The target was an acetyltransferase of the GNAT family from Gammaproteobacteria.

Target sequence: MNISITSATLNDVIAITALTHELGYAANETKTQEWLTYILNSATHAVLIAVSGEALCGWIVVEKRISLEAGFKAEITGLVVSTQHRRAGVGNKLVQAAQVWATDLGLTRLAVHSNTTRDASHSFYQSLGFALKKTSHNYEKTI

The starting design was an 88-residue helical minibinder: SEEEKNAKYLDDSVDIVGDVQILINKNKNAGLTEESIDELDKARDESADEMLKIADKADKSTKQLIQILIEFMKNKVYDAADEYEAQQ

In silico complex, binder last:
């Protein structure tokens, strides 16, 4: 199978919506177009697609992030591979392409946000012999 | 080749992440419950263990990418738990 990775364009909205819906997301074309338009106009985001022939096999979203104390990094924020193209190298090609994108921007770290609160709570209770059934609650305020 | 083996390890890891995401989406579409969160927690732990075994076979670069994918997958499960808690 010959898989190529390219940047998404607005011409891909229908195919992206269909694939995203196939994976069980509550996707629709209007929202997908709105969100893709925002991402494509962002200098700090990339949406990369995997294509075999004319079939969309998957997509990945990667973001340039900044923290004042730790500097820049790249973060994978979305990753979808079609169940019809499993074990075909799609996932490998998408992740490698996100890494290349980050490197081309001069980034030296590819990372993902760690939920240390949930992990720390889990490890704490396990050290005391608790089974993981109901764990920590995160607090959130709607603004 | 070693390159081909590592490409397969990464690809297999992405597929596992996808399986967990499909399960998350199925549970969200049916309406999250305490039982849903228990199922997702179990899938997270089992998938993380499987991915760690794959990572142990991989070269250093691929292992690091798989470790990133493990955290990515865990965060998706935590997001579902956060959504359930917000509904309570």
């Amino acid at each position: 199978m010959n898989i190529s990775i390219t940047s998404a364009t607005l011409n891909d909205v229908i195919a992206i919506t269909a694939l995203t819906h196939e994976l069980g997301y509550a996707a629709n074309e209007t929202k997908t177009q709105e969100w893709l338009t925002y991402i494509l106009n962002s200098a700090t985001h990339a949406v990369l697609i995997a294509v075999s022939g004319e079939a969309l096999c998957g997509w990945i979203v990667v973001e340039k992030r900044i923290s004042l104390e730790a500097g820049f990094k790249a973060e994978i924020t979305g990753l979808v591979v079609s169940t019809q193209h499993r074990r075909a190298g799609v996932g490998n090609k998408l992740v490698q392409a996100a890494q290349v994108w980050a490197t081309d921007l001069g980034l030296t770290r590819l990372a993902v946000h760690s939920n240390t609160t949930r992990d720390a709570s889990h490890s704490f209770y396990q050290s005391l012999g608790f089974a993981l059934k109901k764990t920590s609650h995160n607090y959130e305020k709607t603004i | 080749s070693e390159e081909e083996k590592n490409a397969k390890y990464l690809d297999d890891s992405v597929d596992i992440v996808g399986d967990v995401q499909i399960l998350i989406n199925k549970n969200k579409n049916a309406g999250l419950t305490e039982e849903s969160i228990d199922e997702l927690d179990k899938a997270r732990d089992e998938s993380a263990d499987e991915m760690l075994k794959i990572a142990d076979k991989a070269d250093k670069s691929t292992k690091q990418l798989i470790q990133i994918l493990i955290e990515f997958m865990k965060n998706k499960v935590y997001d579902a738990a956060d959504e359930y808690e917000a509904q309570q």

The site included the target's R86–G89 loop, the helix that follows it, and neighbouring strands around L79 and V112. The binder's first helix lay against the loop and reached toward target L23 and Y25, while its third helix crossed the strands toward target R118. All structures and binding changes below were computed by a prediction model, not measured. Each variant was compared with the parent sequence, the best design up to that point.

The first variant, V14I+I22M, was predicted to bind far worse. In the binder's first helix, V14 had rested against target L79 and G91, and I22 against target L23. The model could not place the variant reliably. Both mutations preserved hydrophobicity, which suggested a problem of shape, but neither could be singled out.

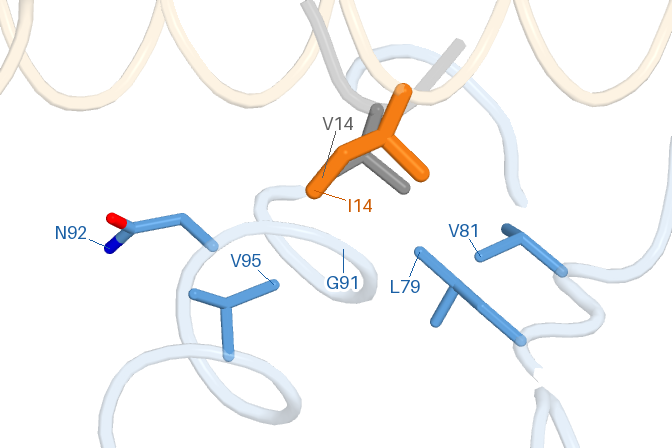
V14I near target L79, V81, G91, N92 and V95, with the old side chain in gray, the new one in orange and target residues in blue. Each close-up shows one of several predicted models, with close polar atoms joined by dashes; the description keeps to bonds found in a majority of the models.

With D19G, computed binding went down sharply. D19, in the first helix, had formed a salt bridge with target R86, and without it no dependable pose emerged. Glycine removed the charge and also tends to destabilize helices, so either effect may have contributed.

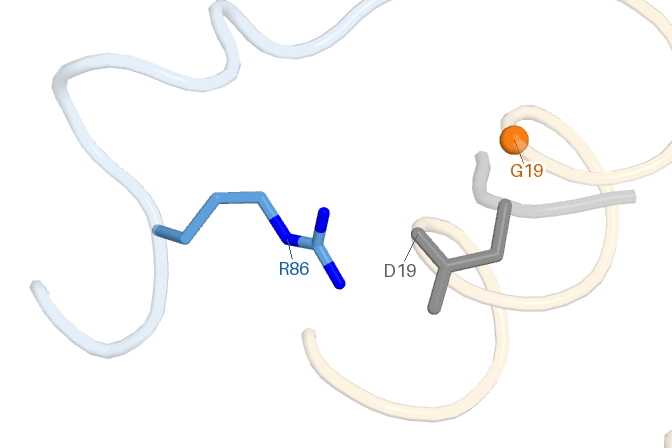
D19G beside target R86, with the variant laid onto the earlier design's pose.

L10K left predicted binding essentially unchanged. Leucine had lain against N92, V95 and Q96 on the target helix, whereas lysine touched only N92 and hydrogen-bonded to it. The polar contact may have offset the lost packing. The mutation was not kept.

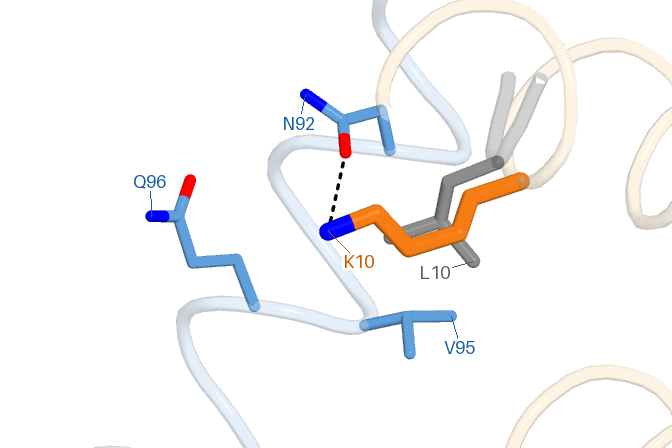
L10K beside target N92, V95 and Q96.

K76S+D82N, in the third helix, also made little difference to computed binding. K76 had hydrogen-bonded to the backbone of target T77, and D82 had paired with target R118. Serine made no lasting contact, and asparagine only grazed target N115 and N138. The old interactions seemed dispensable here, though new contacts elsewhere may have compensated. The parent sequence was retained.

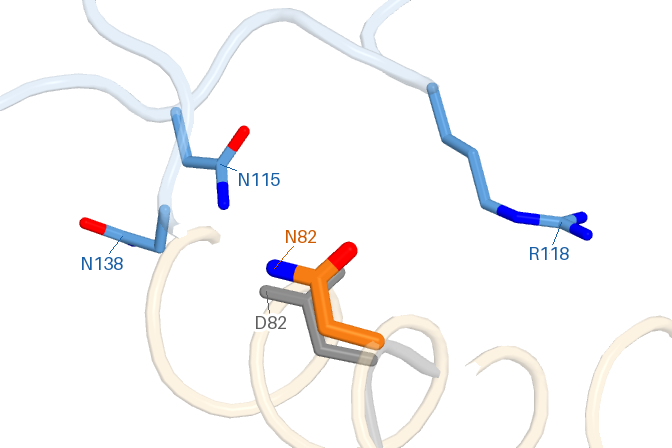
D82N with target N115, R118 and N138.

F72V was predicted to weaken binding greatly. From the third helix, the F72 ring had covered target strand residues I76, T77, G78 and L79, and the variant had no reliable pose. A glycine leaves room on a sheet for a broad side chain, and valine was probably too short to fill it.

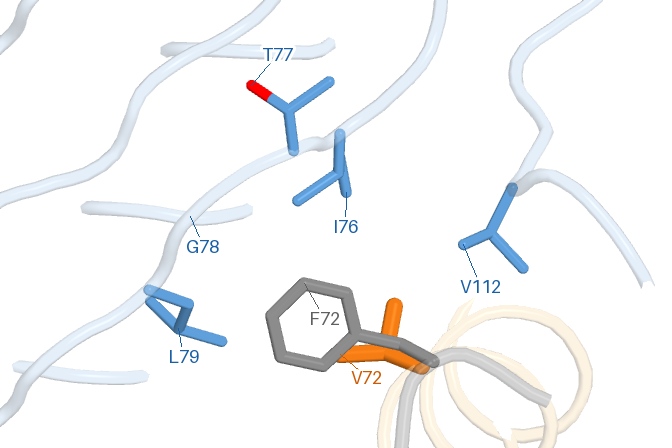
F72V against target I76, T77, G78, L79 and V112.

D12E made the design far more likely to bind, by the model. Aspartate in the first helix had hardly reached target R87, but glutamate lay against it, and binder D15 gained a salt bridge to the same arginine. The extra methylene probably helped hold R87 among the binder's acidic groups. This variant became the parent sequence.

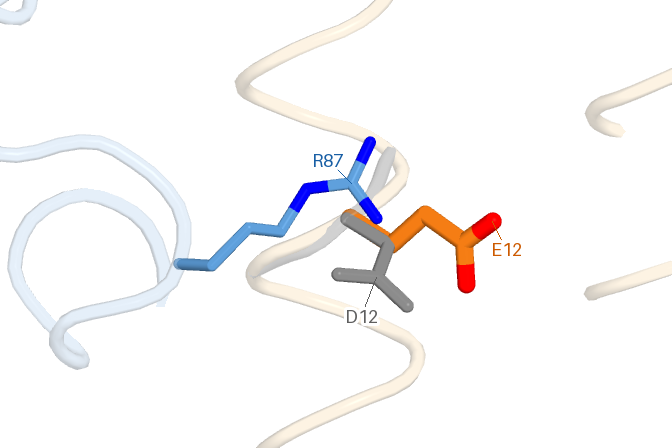
D12E beside target R87.

With R44E+E85A, predicted binding was reduced. Position 44, in the second helix, went from no persistent contact to a salt bridge with target K134. In the third helix, however, alanine gave up E85's salt bridge with target R118, and D82's bridge to R118 vanished too. The new pairing apparently did not make up for these losses, although the mutations were not tested separately.

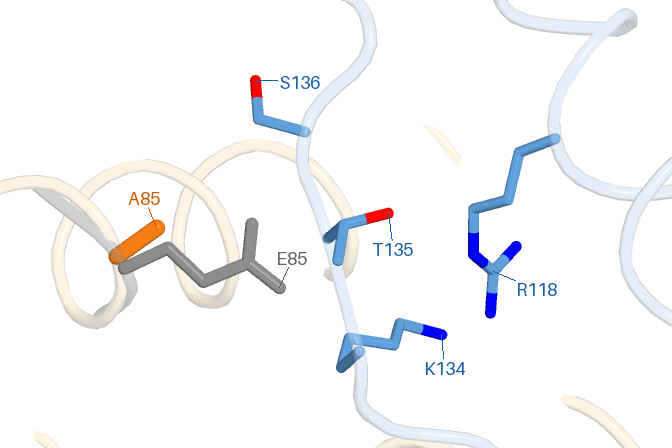
E85A with target R118, K134, T135 and S136.

F72V, tried again in the parent sequence carrying D12E, sent computed binding steeply down. Phenylalanine had touched target V112 as well as I76 through L79, and valine again left the model without a trustworthy pose. The gain at the loop evidently could not cover the loss on the sheet.

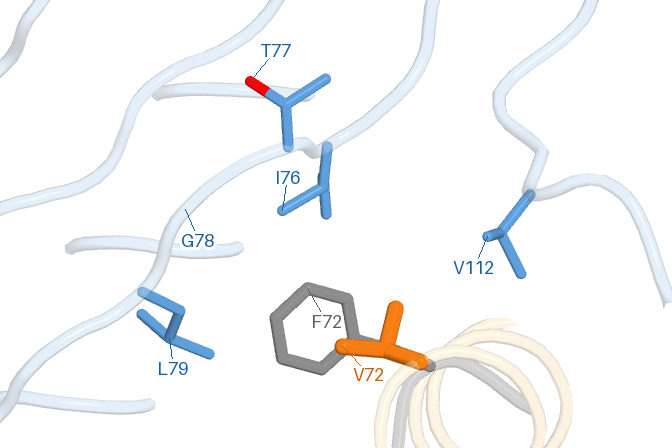
F72V in the D12E background, with target I76 through L79 and V112.

F72H was predicted to bind much worse. Of the target residues phenylalanine had covered, histidine kept only T77. A ring alone therefore seemed insufficient: histidine is smaller and more polar, and presumably suited the surface of I76, L79 and V112 poorly.

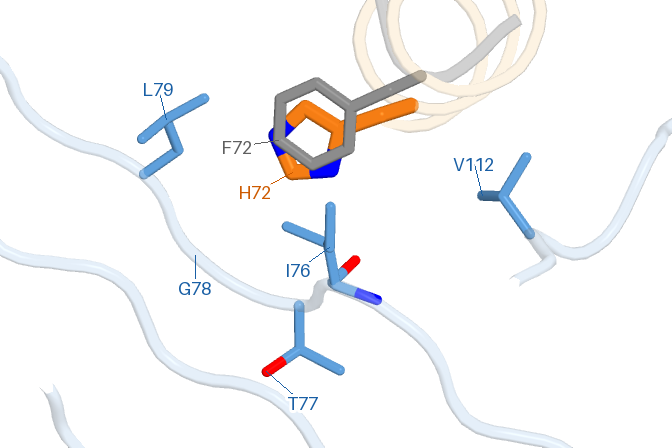
F72H against target I76, T77, G78, L79 and V112.

D11E+E85D was predicted to weaken binding severely. D11, in the first helix, had hydrogen-bonded to the target backbone from A88 through N92, where the loop enters a helix and exposed amide groups welcome a negative charge. Glutamate merely rested against R87 and G89. The shorter D85 lost the salt bridge to target R118, and the binder shifted. Both charges were conserved, pointing to side-chain length at one or both positions.

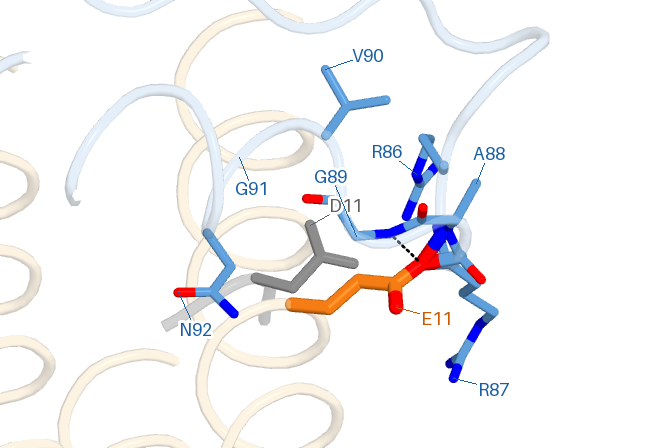
D11E beside the target segment from R86 to N92.

With R44L+K74R, predicted binding was improved. Position 44 stayed clear of the target. In the third helix, K74 had only brushed target D119, whereas arginine lay against S121, F124 and Y125 and hydrogen-bonded to Y125. Its flat guanidinium group suits aromatic neighbours and was the likelier cause, though an indirect effect of L44 remained possible. Both mutations entered the parent sequence.

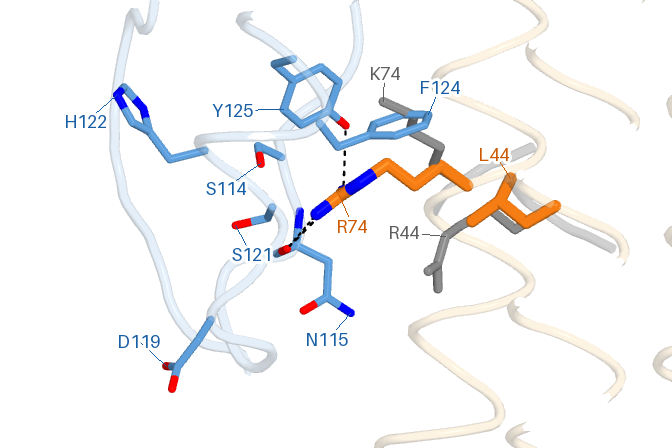
K74R and R44L, shown with target residues including D119, S121, F124 and Y125.

D11N+L52M was less likely to bind, by the model. Asparagine kept backbone hydrogen bonds to target V90, G91 and N92 but lost those that aspartate had made to R87, A88 and G89. In the second helix, methionine touched target L128 just as leucine had. The contacts implicated the neutral amide as a poorer fit for the loop, without clearing L52M.

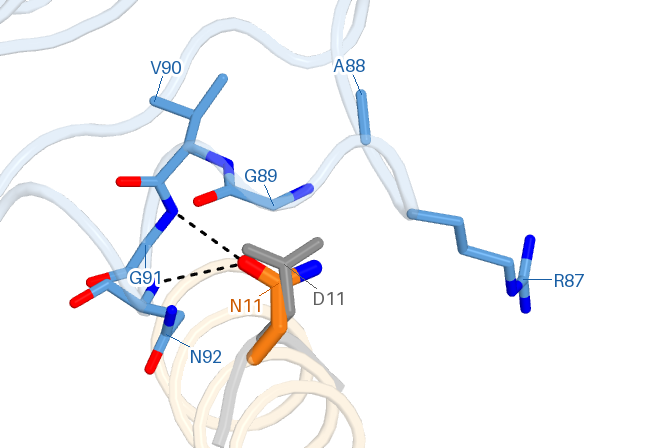
D11N beside the target segment from R87 to N92.

Computed binding went down with D19E. Glutamate preserved the salt bridge to target R86 and added packing against it, but binder D11 lost its hydrogen bond to the backbone of target R87. The longer side chain may have nudged the loop, although these small differences did not clearly explain the decline.

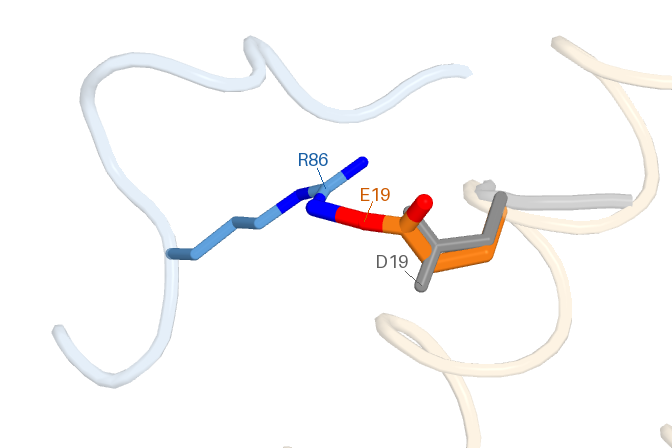
D19E beside target R86.

I22V+L65A was predicted to bind worse. Valine still met target L23, as isoleucine had. In the third helix, L65 had packed against target V95, while alanine scarcely reached V95 or Q99. Both mutations trimmed hydrophobic surface, with the more visible loss at position 65.

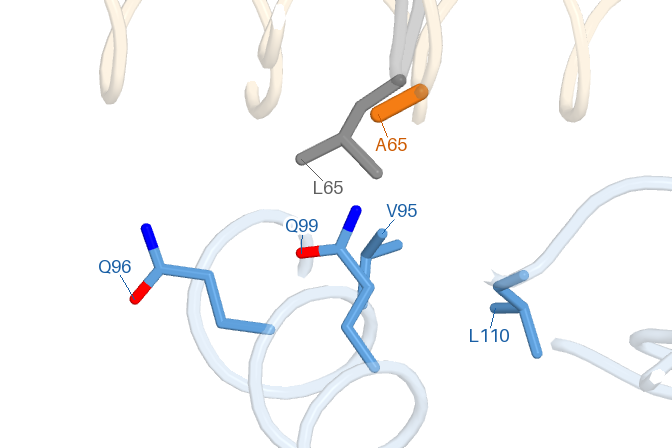
L65A with target V95, Q96, Q99 and L110.

G18N+E71F was predicted to strengthen binding. In the first helix, G18 had been only in glancing contact with target R86, whereas asparagine packed against L23 and V81 and hydrogen-bonded to the V81 backbone. In the third, E71 had touched target V112 and Y125, and phenylalanine added F124, L128, F130 and Y139. That largely nonpolar pocket plausibly preferred a ring to a carboxylate, but either mutation could have supplied the gain. Both were carried forward.

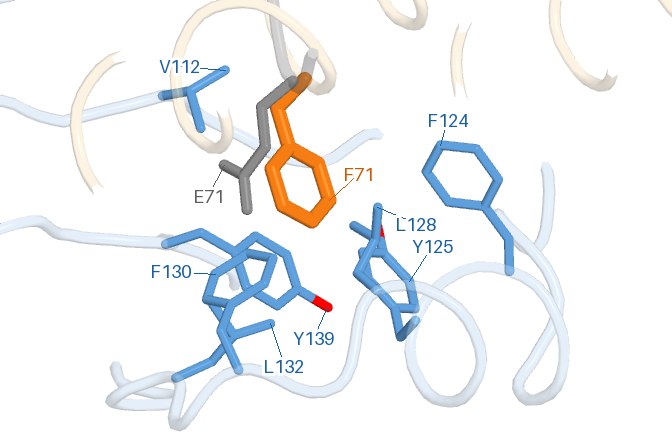
E71F among target V112, F124, Y125, L128, F130, L132 and Y139.

With L69Y+D82Q, predicted binding was greatly reduced. In the third helix, L69 had sat just within reach of target L79 and V95, while D82 had hydrogen-bonded to target N115 and paired with R118. The variant could not be positioned with confidence. Since D82 had earlier been neutralized in a variant with little predicted change, crowding by tyrosine was the stronger suspect, though glutamine could also have contributed.

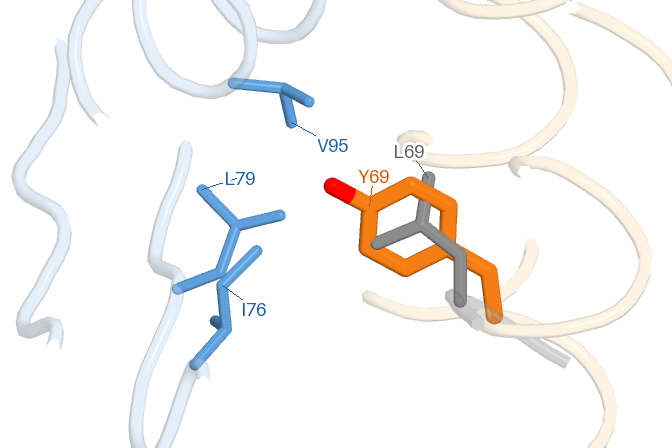
L69Y near target I76, L79 and V95.

The best design overall carried D12E+G18N+R44L+E71F+K74R. It was predicted to bind far better than the starting design, and its interface was modelled with confidence.

Final sequence: SEEEKNAKYLDESVDIVNDVQILINKNKNAGLTEESIDELDKALDESADEMLKIADKADKSTKQLIQILIFFMRNKVYDAADEYEAQQ

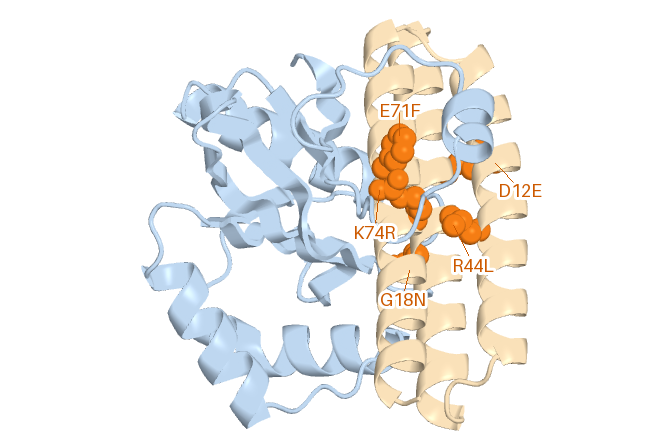
The final complex, with the target in pale blue, the binder in pale orange and side chains that differ from the start as orange spheres.

Taken together, the predictions favored a binder with precisely sized acidic side chains facing the target's R86–N92 segment: aspartate at 11 for the backbone amides, glutamate at 12 alongside D15 for R87, and aspartate at 19 for R86. On the target's sheet, they favored a large nonpolar ring, F72, which neither valine nor histidine could replace. Evidence from paired mutations also supported F71 in the target's aromatic pocket, R74 beside target Y125, N18 against the target V81 backbone, L65 on target V95 and E85 reaching target R118.

Binder positions 10, 76 and 82 appeared more tolerant, at least of the lysine, serine and asparagine tried there. The predictions argued against shrinking the hydrophobic contacts and, less certainly, against adding bulk at 14 or 69. They also cautioned against treating aspartate and glutamate as interchangeable, since the same lengthening improved predicted binding at position 12 and reduced it at 19.